The site on this target, an arachnid DUF7041 domain-containing protein, poses a mixed chemical problem. Two helical stretches and the proline-containing loop between them are rich in acidic side chains, with hydrophobic ones scattered among them. A binder has to cover the greasy patches while offering partners to the polar groups it pulls away from water.

The target sequence: MTGEEKVVPITTNPSINDDSCPAVARVSFKAPLFWRQNPTLYFAQIESQFAIAGITKDETKYHHVVAAIETDVIAQVSDIILNPPEELKYEALKERLIEQFADSETHRLKLLLQEL

The starting binder, a nanobody numbered sequentially along its chain: QVQLVESGGGLVQAGGSLRLSCAASGSIGSFNIMGWYRQAPGKERELVAAIFNLGTTYYADSVKGRFTISRDNAKNTVYLQMNSLKPEDTAVYYCNFILYPRRGGYYRRDTYWGKGTPVTVSS

All structures and binding outcomes here come from computation, and none has been measured. Each mutant is made from the best design so far, the baseline, and compared with it. Replacements are always in the nanobody, whose binding loops are CDR1, CDR2 and CDR3.

## Mutant 1: F31L, Y58V

F31 in CDR1 rests against target I80, E95 and R96, while Y58 in CDR2 covers target L88. With both made aliphatic, predicted binding is sharply reduced. V58 still reaches L88, but L31 loses I80, suggesting that position 31 needs a ring's reach.

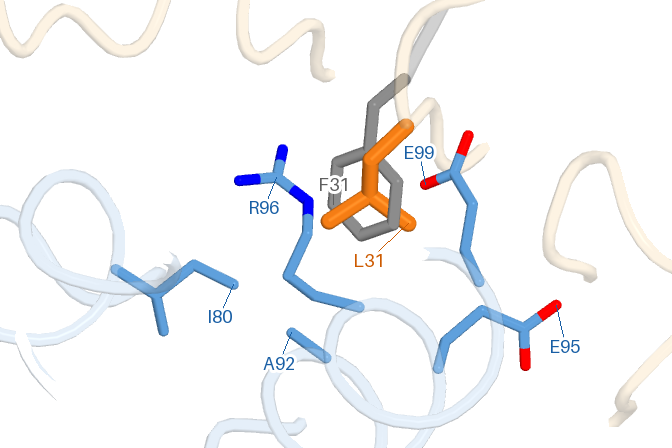
F31L near target I80, E95 and R96, with the old side chain gray, the new one orange and target residues blue. Only one of the repeated predictions is pictured each time, with dashes for its possible hydrogen bonds; the text counts only contacts that most of the models share.

## Mutant 2: S30Y, Y107R

S30 only grazes target E99, and Y107 in CDR3 lies against target D79. Predicted binding is essentially unchanged, so the baseline stays. Y30 hydrogen-bonds to target D79 and R96, and the R107 backbone to target N83. Losses elsewhere, including the L54 backbone bond to target E95, may cancel these gains.

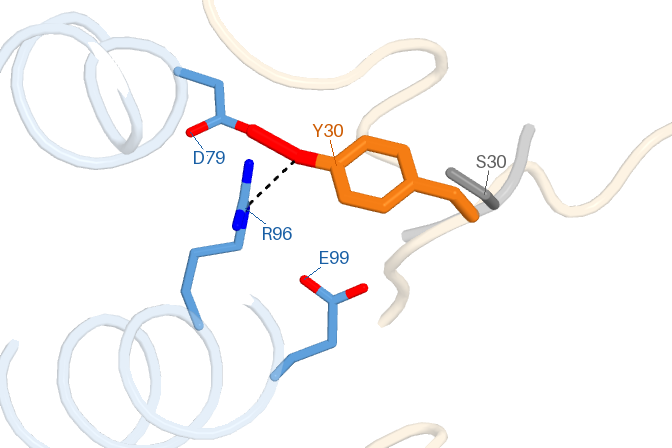
S30Y beside target D79, R96 and E99.

## Mutant 3: F52Y, Y100D, R109V

F52 sits on target L88, E91, A92 and E95. Y100 covers target D79 and I80, and Y100 and R109 hydrogen-bond to the target backbone at N83 and P84, respectively. The calculation strongly disfavors this mutant and finds no reliable binding arrangement. An aspartate beside D79 could be repulsive, though three interface residues change at once.

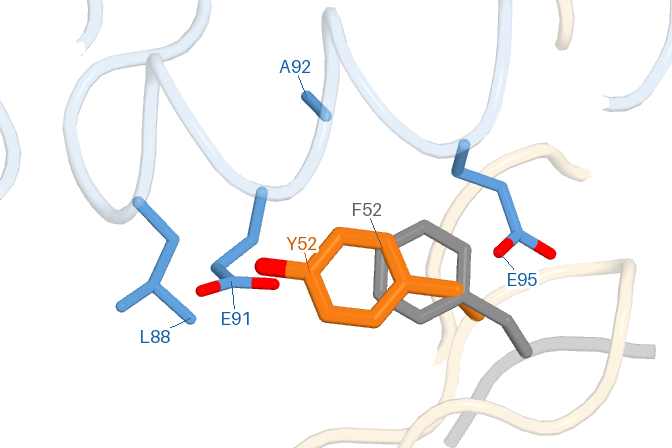
F52Y with target L88, E91, A92 and E95.

## Mutant 4: Y58L, I98Q, Y100A

Y58 touches target L88, the nanobody's I98 brushes target P85, and Y100 engages target D79, I80 and N83. This mutant is predicted to bind far more weakly, and its placement is uncertain. Alanine supplies neither the ring nor the hydroxyl of Y100, a plausible cause.

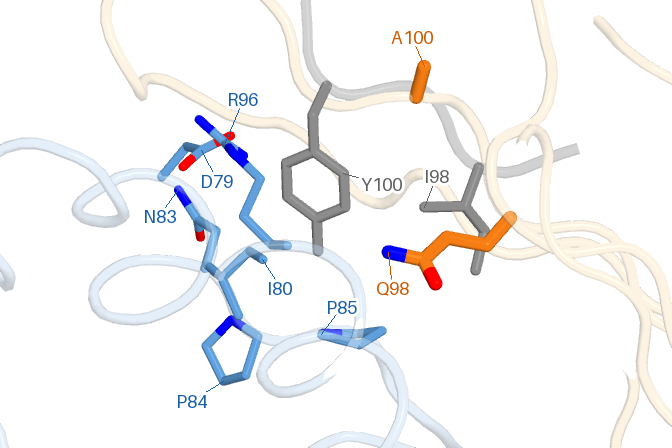
Y100A and I98Q near target D79, I80, N83 and P85.

## Mutant 5: Y100F, R102Q

These replacements remove the Y100 hydroxyl, which bonds to the target's N83 backbone, and the R102 charge, which sits near the likewise positive target R96. Predicted binding is greatly reduced. F100 keeps its packing but lacks the hydrogen bond, and Q102 makes no lasting contact. The missing bond is a likely culprit, although R102Q may contribute.

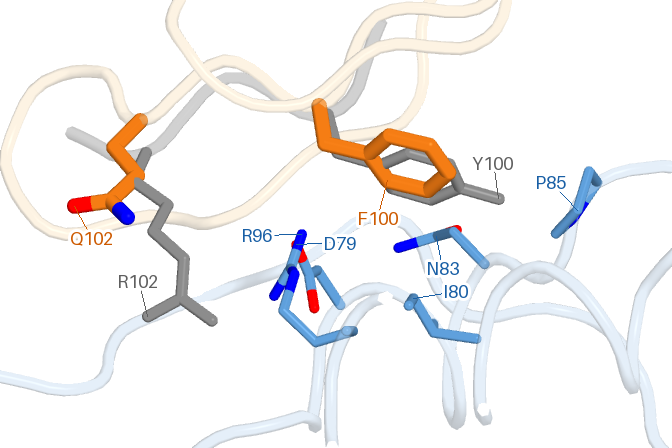
Y100F and R102Q near target D79, I80, N83 and R96, with the old binder laid onto the new pose.

## Mutant 6: I33F, G55L, Y58F

I33 leans on target P85, G55 skims target E95, and Y58 meets target L88. The combination is disfavored by the calculation. F58 keeps L88, but F33 leaves P85, and nearby F31 loses target I80, E95 and R96. A ring at position 33 may unseat CDR1.

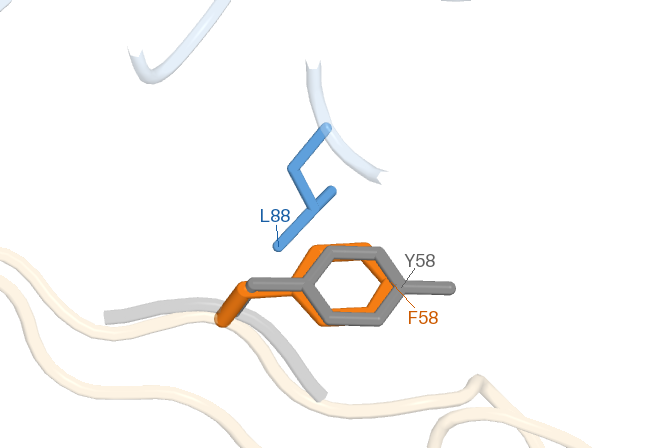
Y58F beside target L88.

## Mutant 7: L54I, Y100K

L54 contacts target E95 and E99, and Y100 lies over target D79 and I80. Much weaker binding is predicted, with no dependable structure for the complex. Lysine might seem a natural partner for D79, but it probably cannot stand in for a broad, rigid ring.

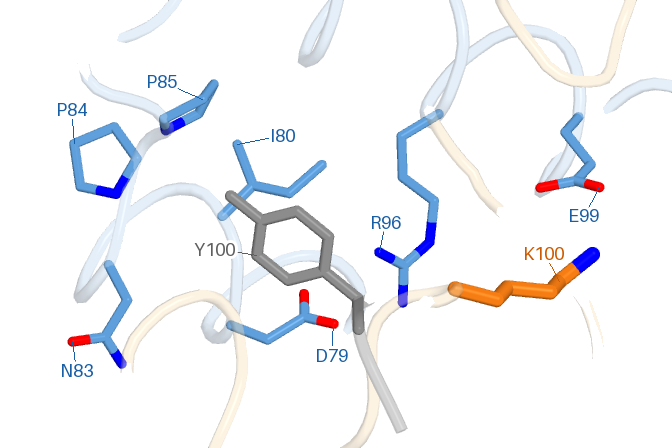
Y100K near target D79, I80 and N83, with the mutant laid onto the earlier design's pose.

## Mutant 8: I33F, F52Y, Y107W

Three side chains grow: I33 on target P85, F52 amid target L88, E91, A92 and E95, and Y107 on target D79. The calculation heavily disfavors the result and cannot settle on a pose. Crowding is possible, but there are no trustworthy contacts to confirm it.

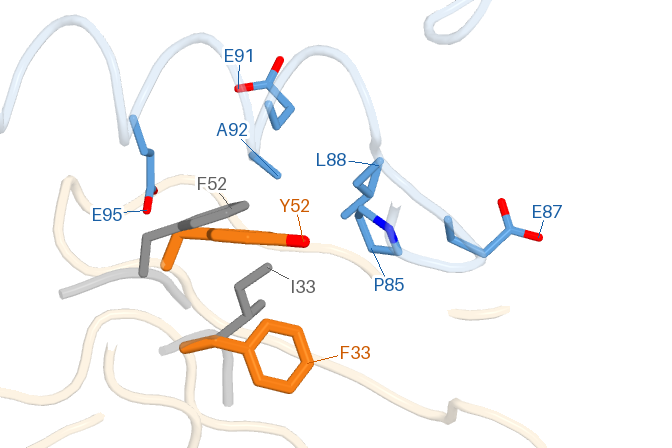
F52Y and I33F with target P85, L88, E91 and E95.

## Mutant 9: S30E, I33T, L54S

S30 lies just within reach of target E99, I33 covers target P85, and L54 presses on target E95 and E99. Predicted binding falls steeply, and no clear complex emerges. Losing two hydrophobic side chains while adding negative charge near an acidic surface could hurt on both counts.

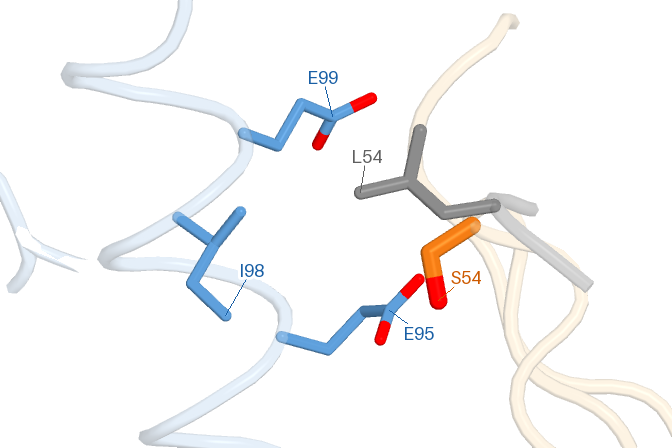
L54S near target E95, I98 and E99, with the mutant laid onto the earlier design's pose.

## Mutant 10: N53S, Y107P

N53 has only glancing contact with target E95 and E99, while Y107 rests on target D79. Predicted binding is improved, and this becomes the baseline. S53 has no steady partner, but P107 fits against target S78 and D79 and makes a backbone hydrogen bond to target N83. Proline may stiffen CDR3 in a useful shape, though neither replacement is tested alone.

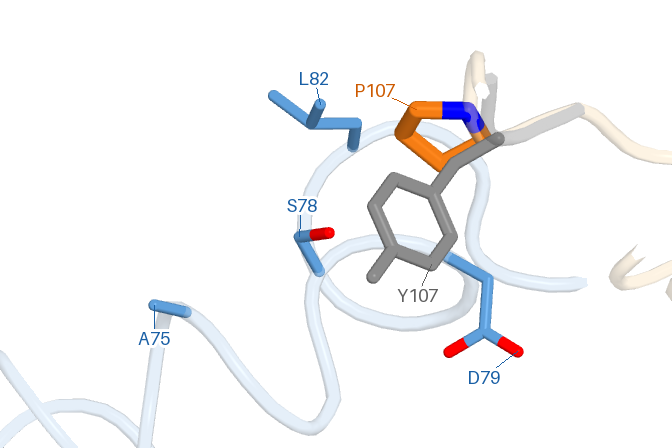
Y107P beside target S78, D79 and L82.

## Mutant 11: S30G, M34R, D110S

S30 grazes target E99, and M34 and D110 have no stable target contact. The mutant is predicted to bind more tightly, so all three replacements carry forward. None of the new residues holds the target directly. However, F31 gains target A92, T56 packs against target E95, R109 forms a salt bridge with target E86, and R102 no longer crowds target R96. The benefit appears indirect, perhaps through loop shape.

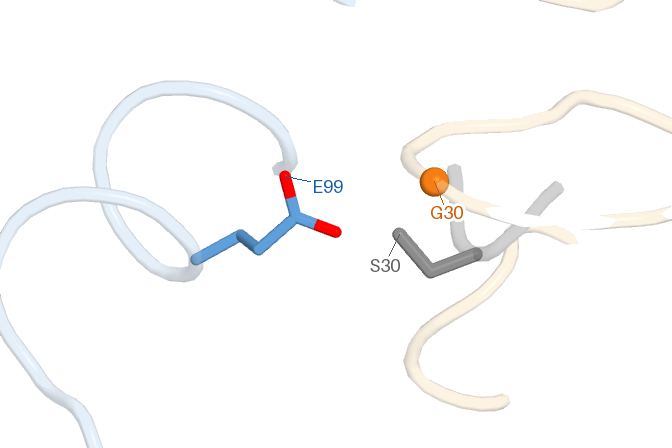
S30G near target E99.

## Mutant 12: G30E, I33L, Y106D

G30 has no regular partner, I33 sits on target P85, and Y106 brushes target L82. Predicted binding is severely reduced. The nanobody shifts, L33 loses P85, and F31 lets go of target I80, A92 and E95. Isoleucine's particular branching may matter, and two added carboxylates may also be unwelcome at this acidic site.

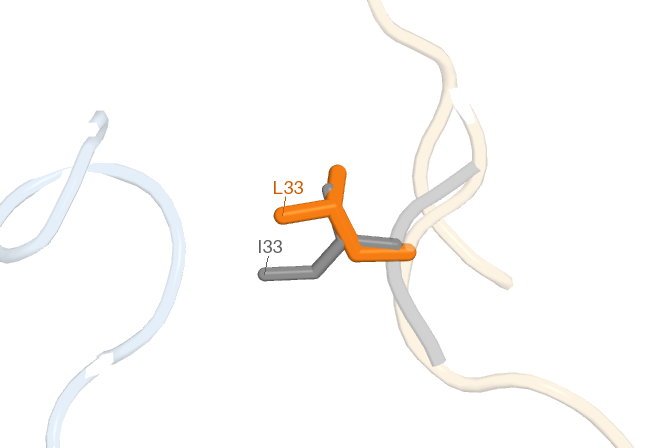
I33L, with the old binder laid onto the new pose and no target residue close enough to draw.

## Mutant 13: F52T, L54Q, R109F

F52 contacts target L88, E91, A92 and E95, and L54 covers target I98 and E99. R109 holds the target loop at N83, P84 and E86. Weaker binding is predicted. In a shifted pose, T52 and Q54 touch only E95, while F109 lies against target D79 and N83 without arginine's hydrogen bond or salt bridge. Both the lost packing and the lost polar links probably count.

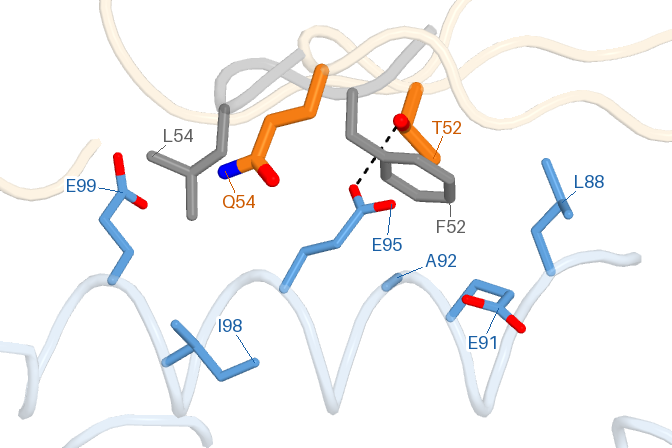
F52T and L54Q with target L88, E95, I98 and E99.

## Mutant 14: F31W, F52L, Y100W

F31 spans target I80, A92, E95, R96 and E99, and F52 meets target L88, E91, A92 and E95. Y100 covers target D79 and I80 and bonds to the N83 backbone. This mutant is favored by the calculation and becomes the baseline.

W31 adds a hydrogen bond to E95, while W100 keeps the N83 bond and reaches target P85. The smaller L52 retains E91 and E95, and the backbones of binder S53 and L54 gain bonds to E95. Tryptophan pairs a broad ring with an NH donor, which plausibly suits this partly greasy, partly polar surface, though credit belongs to the set.

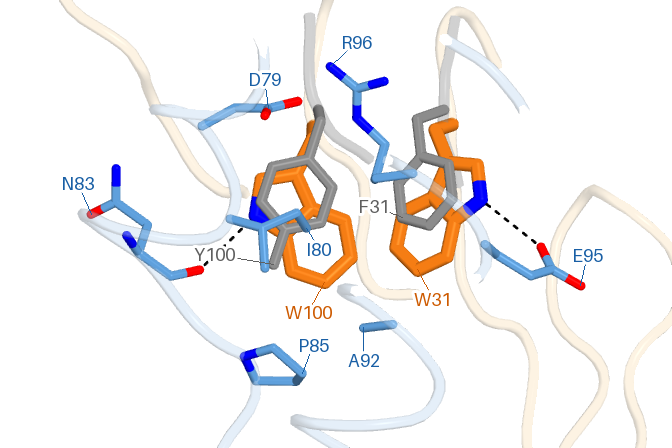
F31W and Y100W among target D79, I80, N83, P85 and E95.

## Mutant 15: S53Y, L54V, T56I

All three old residues hydrogen-bond to target E95 through their backbones, and T56 also uses its hydroxyl. Predicted binding drops sharply. Y53 and V54 keep their backbone bonds, but I56 scarcely reaches E95, and W31 loses its own bond to it along with packing on target I80 and A92. A partly enclosed carboxylate probably tolerates the loss of donors poorly.

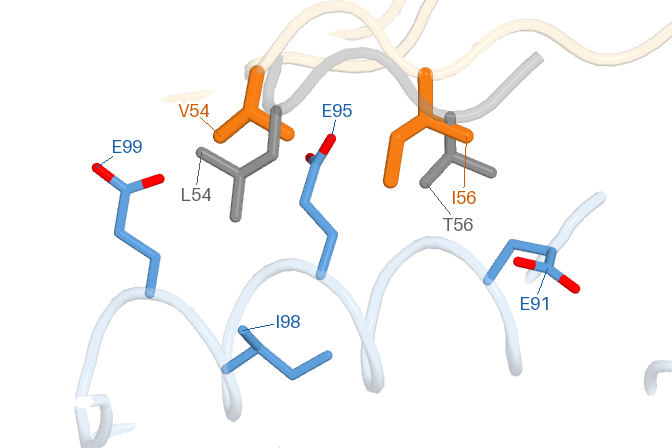
L54V and T56I near target E91, E95, I98 and E99.

## Mutant 16: L52I, R108H, R109W

L52 rests on target E91 and E95, R108 skims target N83, and R109 engages target N83, P84 and E86. The mutant is predicted to bind much more weakly and cannot be placed reliably. Tryptophan cannot reproduce the E86 salt bridge, which may be part of the reason.

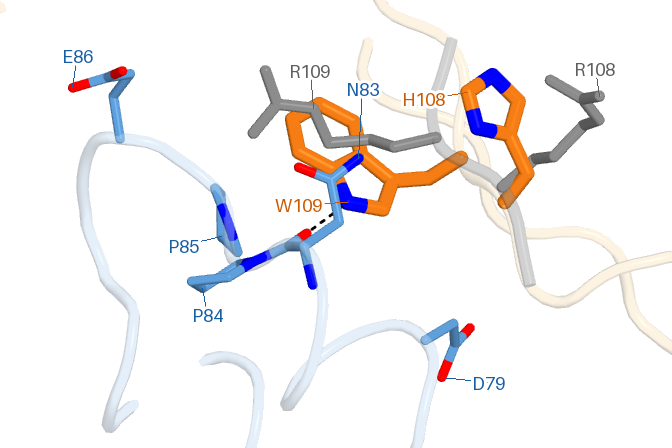
R109W and R108H beside target N83, P84, P85 and E86.

## Mutant 17: I33L, Y106H, R109G

I33 touches target P85, Y106 has no consistent contact, and R109 grips target N83, P84 and E86. The calculation strongly disfavors this set. The nanobody moves, L33 leaves P85, G109 holds nothing, and W31 loses target I80 and A92. New contacts elsewhere apparently cannot make up for releasing the target loop.

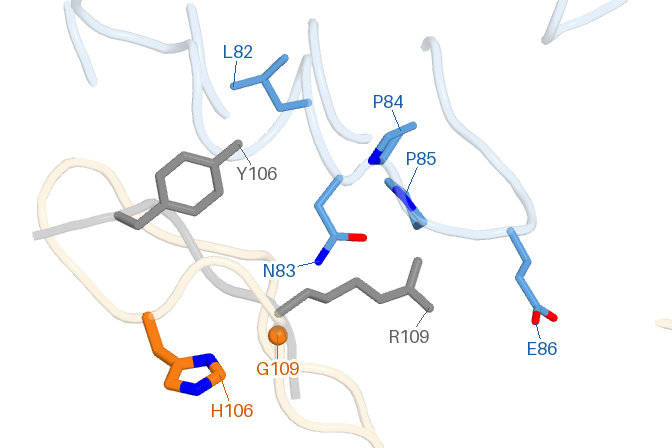
R109G and Y106H near target L82, N83, P84 and E86.

## Mutant 18: P101Y, Y106L

Neither P101 nor Y106 makes sustained contact with the target. Predicted binding is about the same, and the baseline is kept. The new side chains find no partner either, which likely explains the tolerance. A salt bridge from R102 to target E99 disappears at little apparent cost.

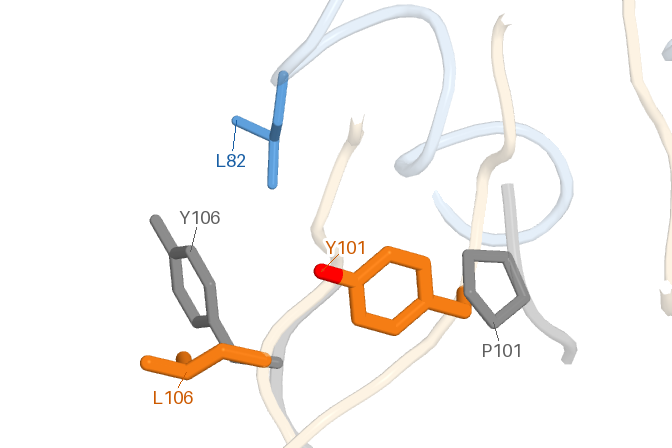
Y106L and P101Y with target L82.

## Mutant 19: W31Y, P107A, R108G

W31 lies against target I80, A92, E95 and R96, P107 engages target S78, D79, L82 and N83, and R108 brushes N83. Predicted binding is effectively unchanged, so these replacements are not adopted. Y31 preserves tryptophan's packing and its E95 hydrogen bond. A107 loses contact, but in the shifted pose W100 and G105 gain bonds to target D79 and S78, respectively, perhaps compensating.

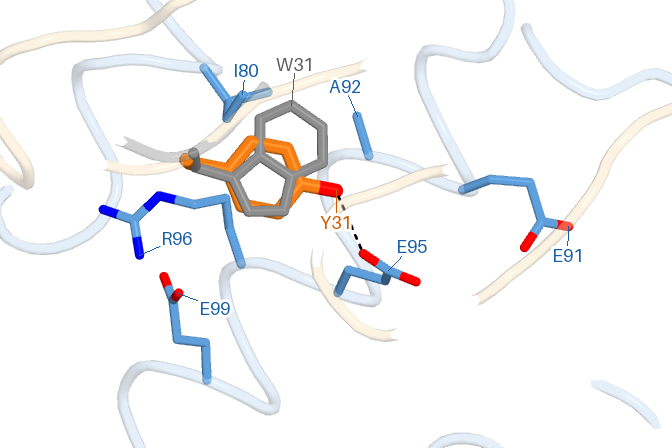
W31Y among target I80, A92, E95 and R96.

## What this target wants

The best design is mutant 14, predicted to bind far more tightly than the start, with a confidently modelled interface. It carries S30G, F31W, M34R, F52L, N53S, Y100W, Y107P and D110S.

Its sequence: QVQLVESGGGLVQAGGSLRLSCAASGSIGGWNIRGWYRQAPGKERELVAAILSLGTTYYADSVKGRFTISRDNAKNTVYLQMNSLKPEDTAVYYCNFILWPRRGGYPRRSTYWGKGTPVTVSS

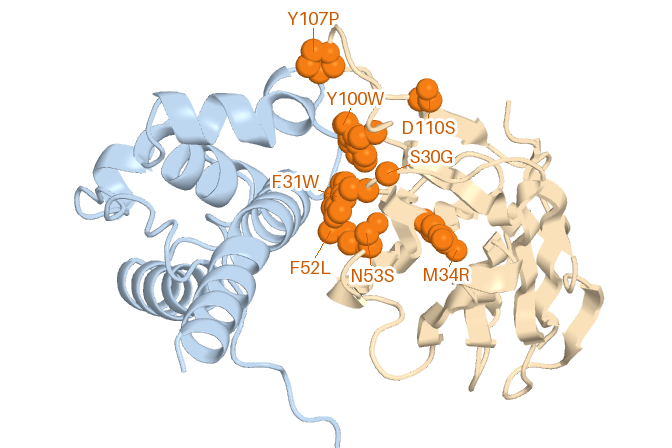
The whole final complex, with the target pale blue, the binder pale orange and side chains that differ from the start as orange spheres.

The predictions favor aromatic side chains that can also donate a hydrogen bond, tryptophan or tyrosine, at binder positions 31 and 100. Both positions cover target I80, with 31 bonding to target E95 and 100 to the target's N83 backbone. CDR2 surrounds E95 with backbone bonds from residues 53 to 56 and the T56 hydroxyl, flanked by leucines at 52 and 54.

Along the target loop, the calculation prefers isoleucine at 33 against P85 and arginine at 109 for the P84 backbone and E86, while binder L47 and Y58 cover target L88. Proline fits well at 107, although that position, like 101 and 106, appears tolerant.

Since replacements always come in groups, the things to avoid are patterns. Predicted binding is reduced in every mutant that replaces I33, L54, Y58 or R109, removes the ring at 31, loses the ring or donor at 100, drops the T56 hydroxyl, or adds an acidic residue. What the predictions favor is close hydrophobic packing with donors placed to meet the target's carboxylates and backbone.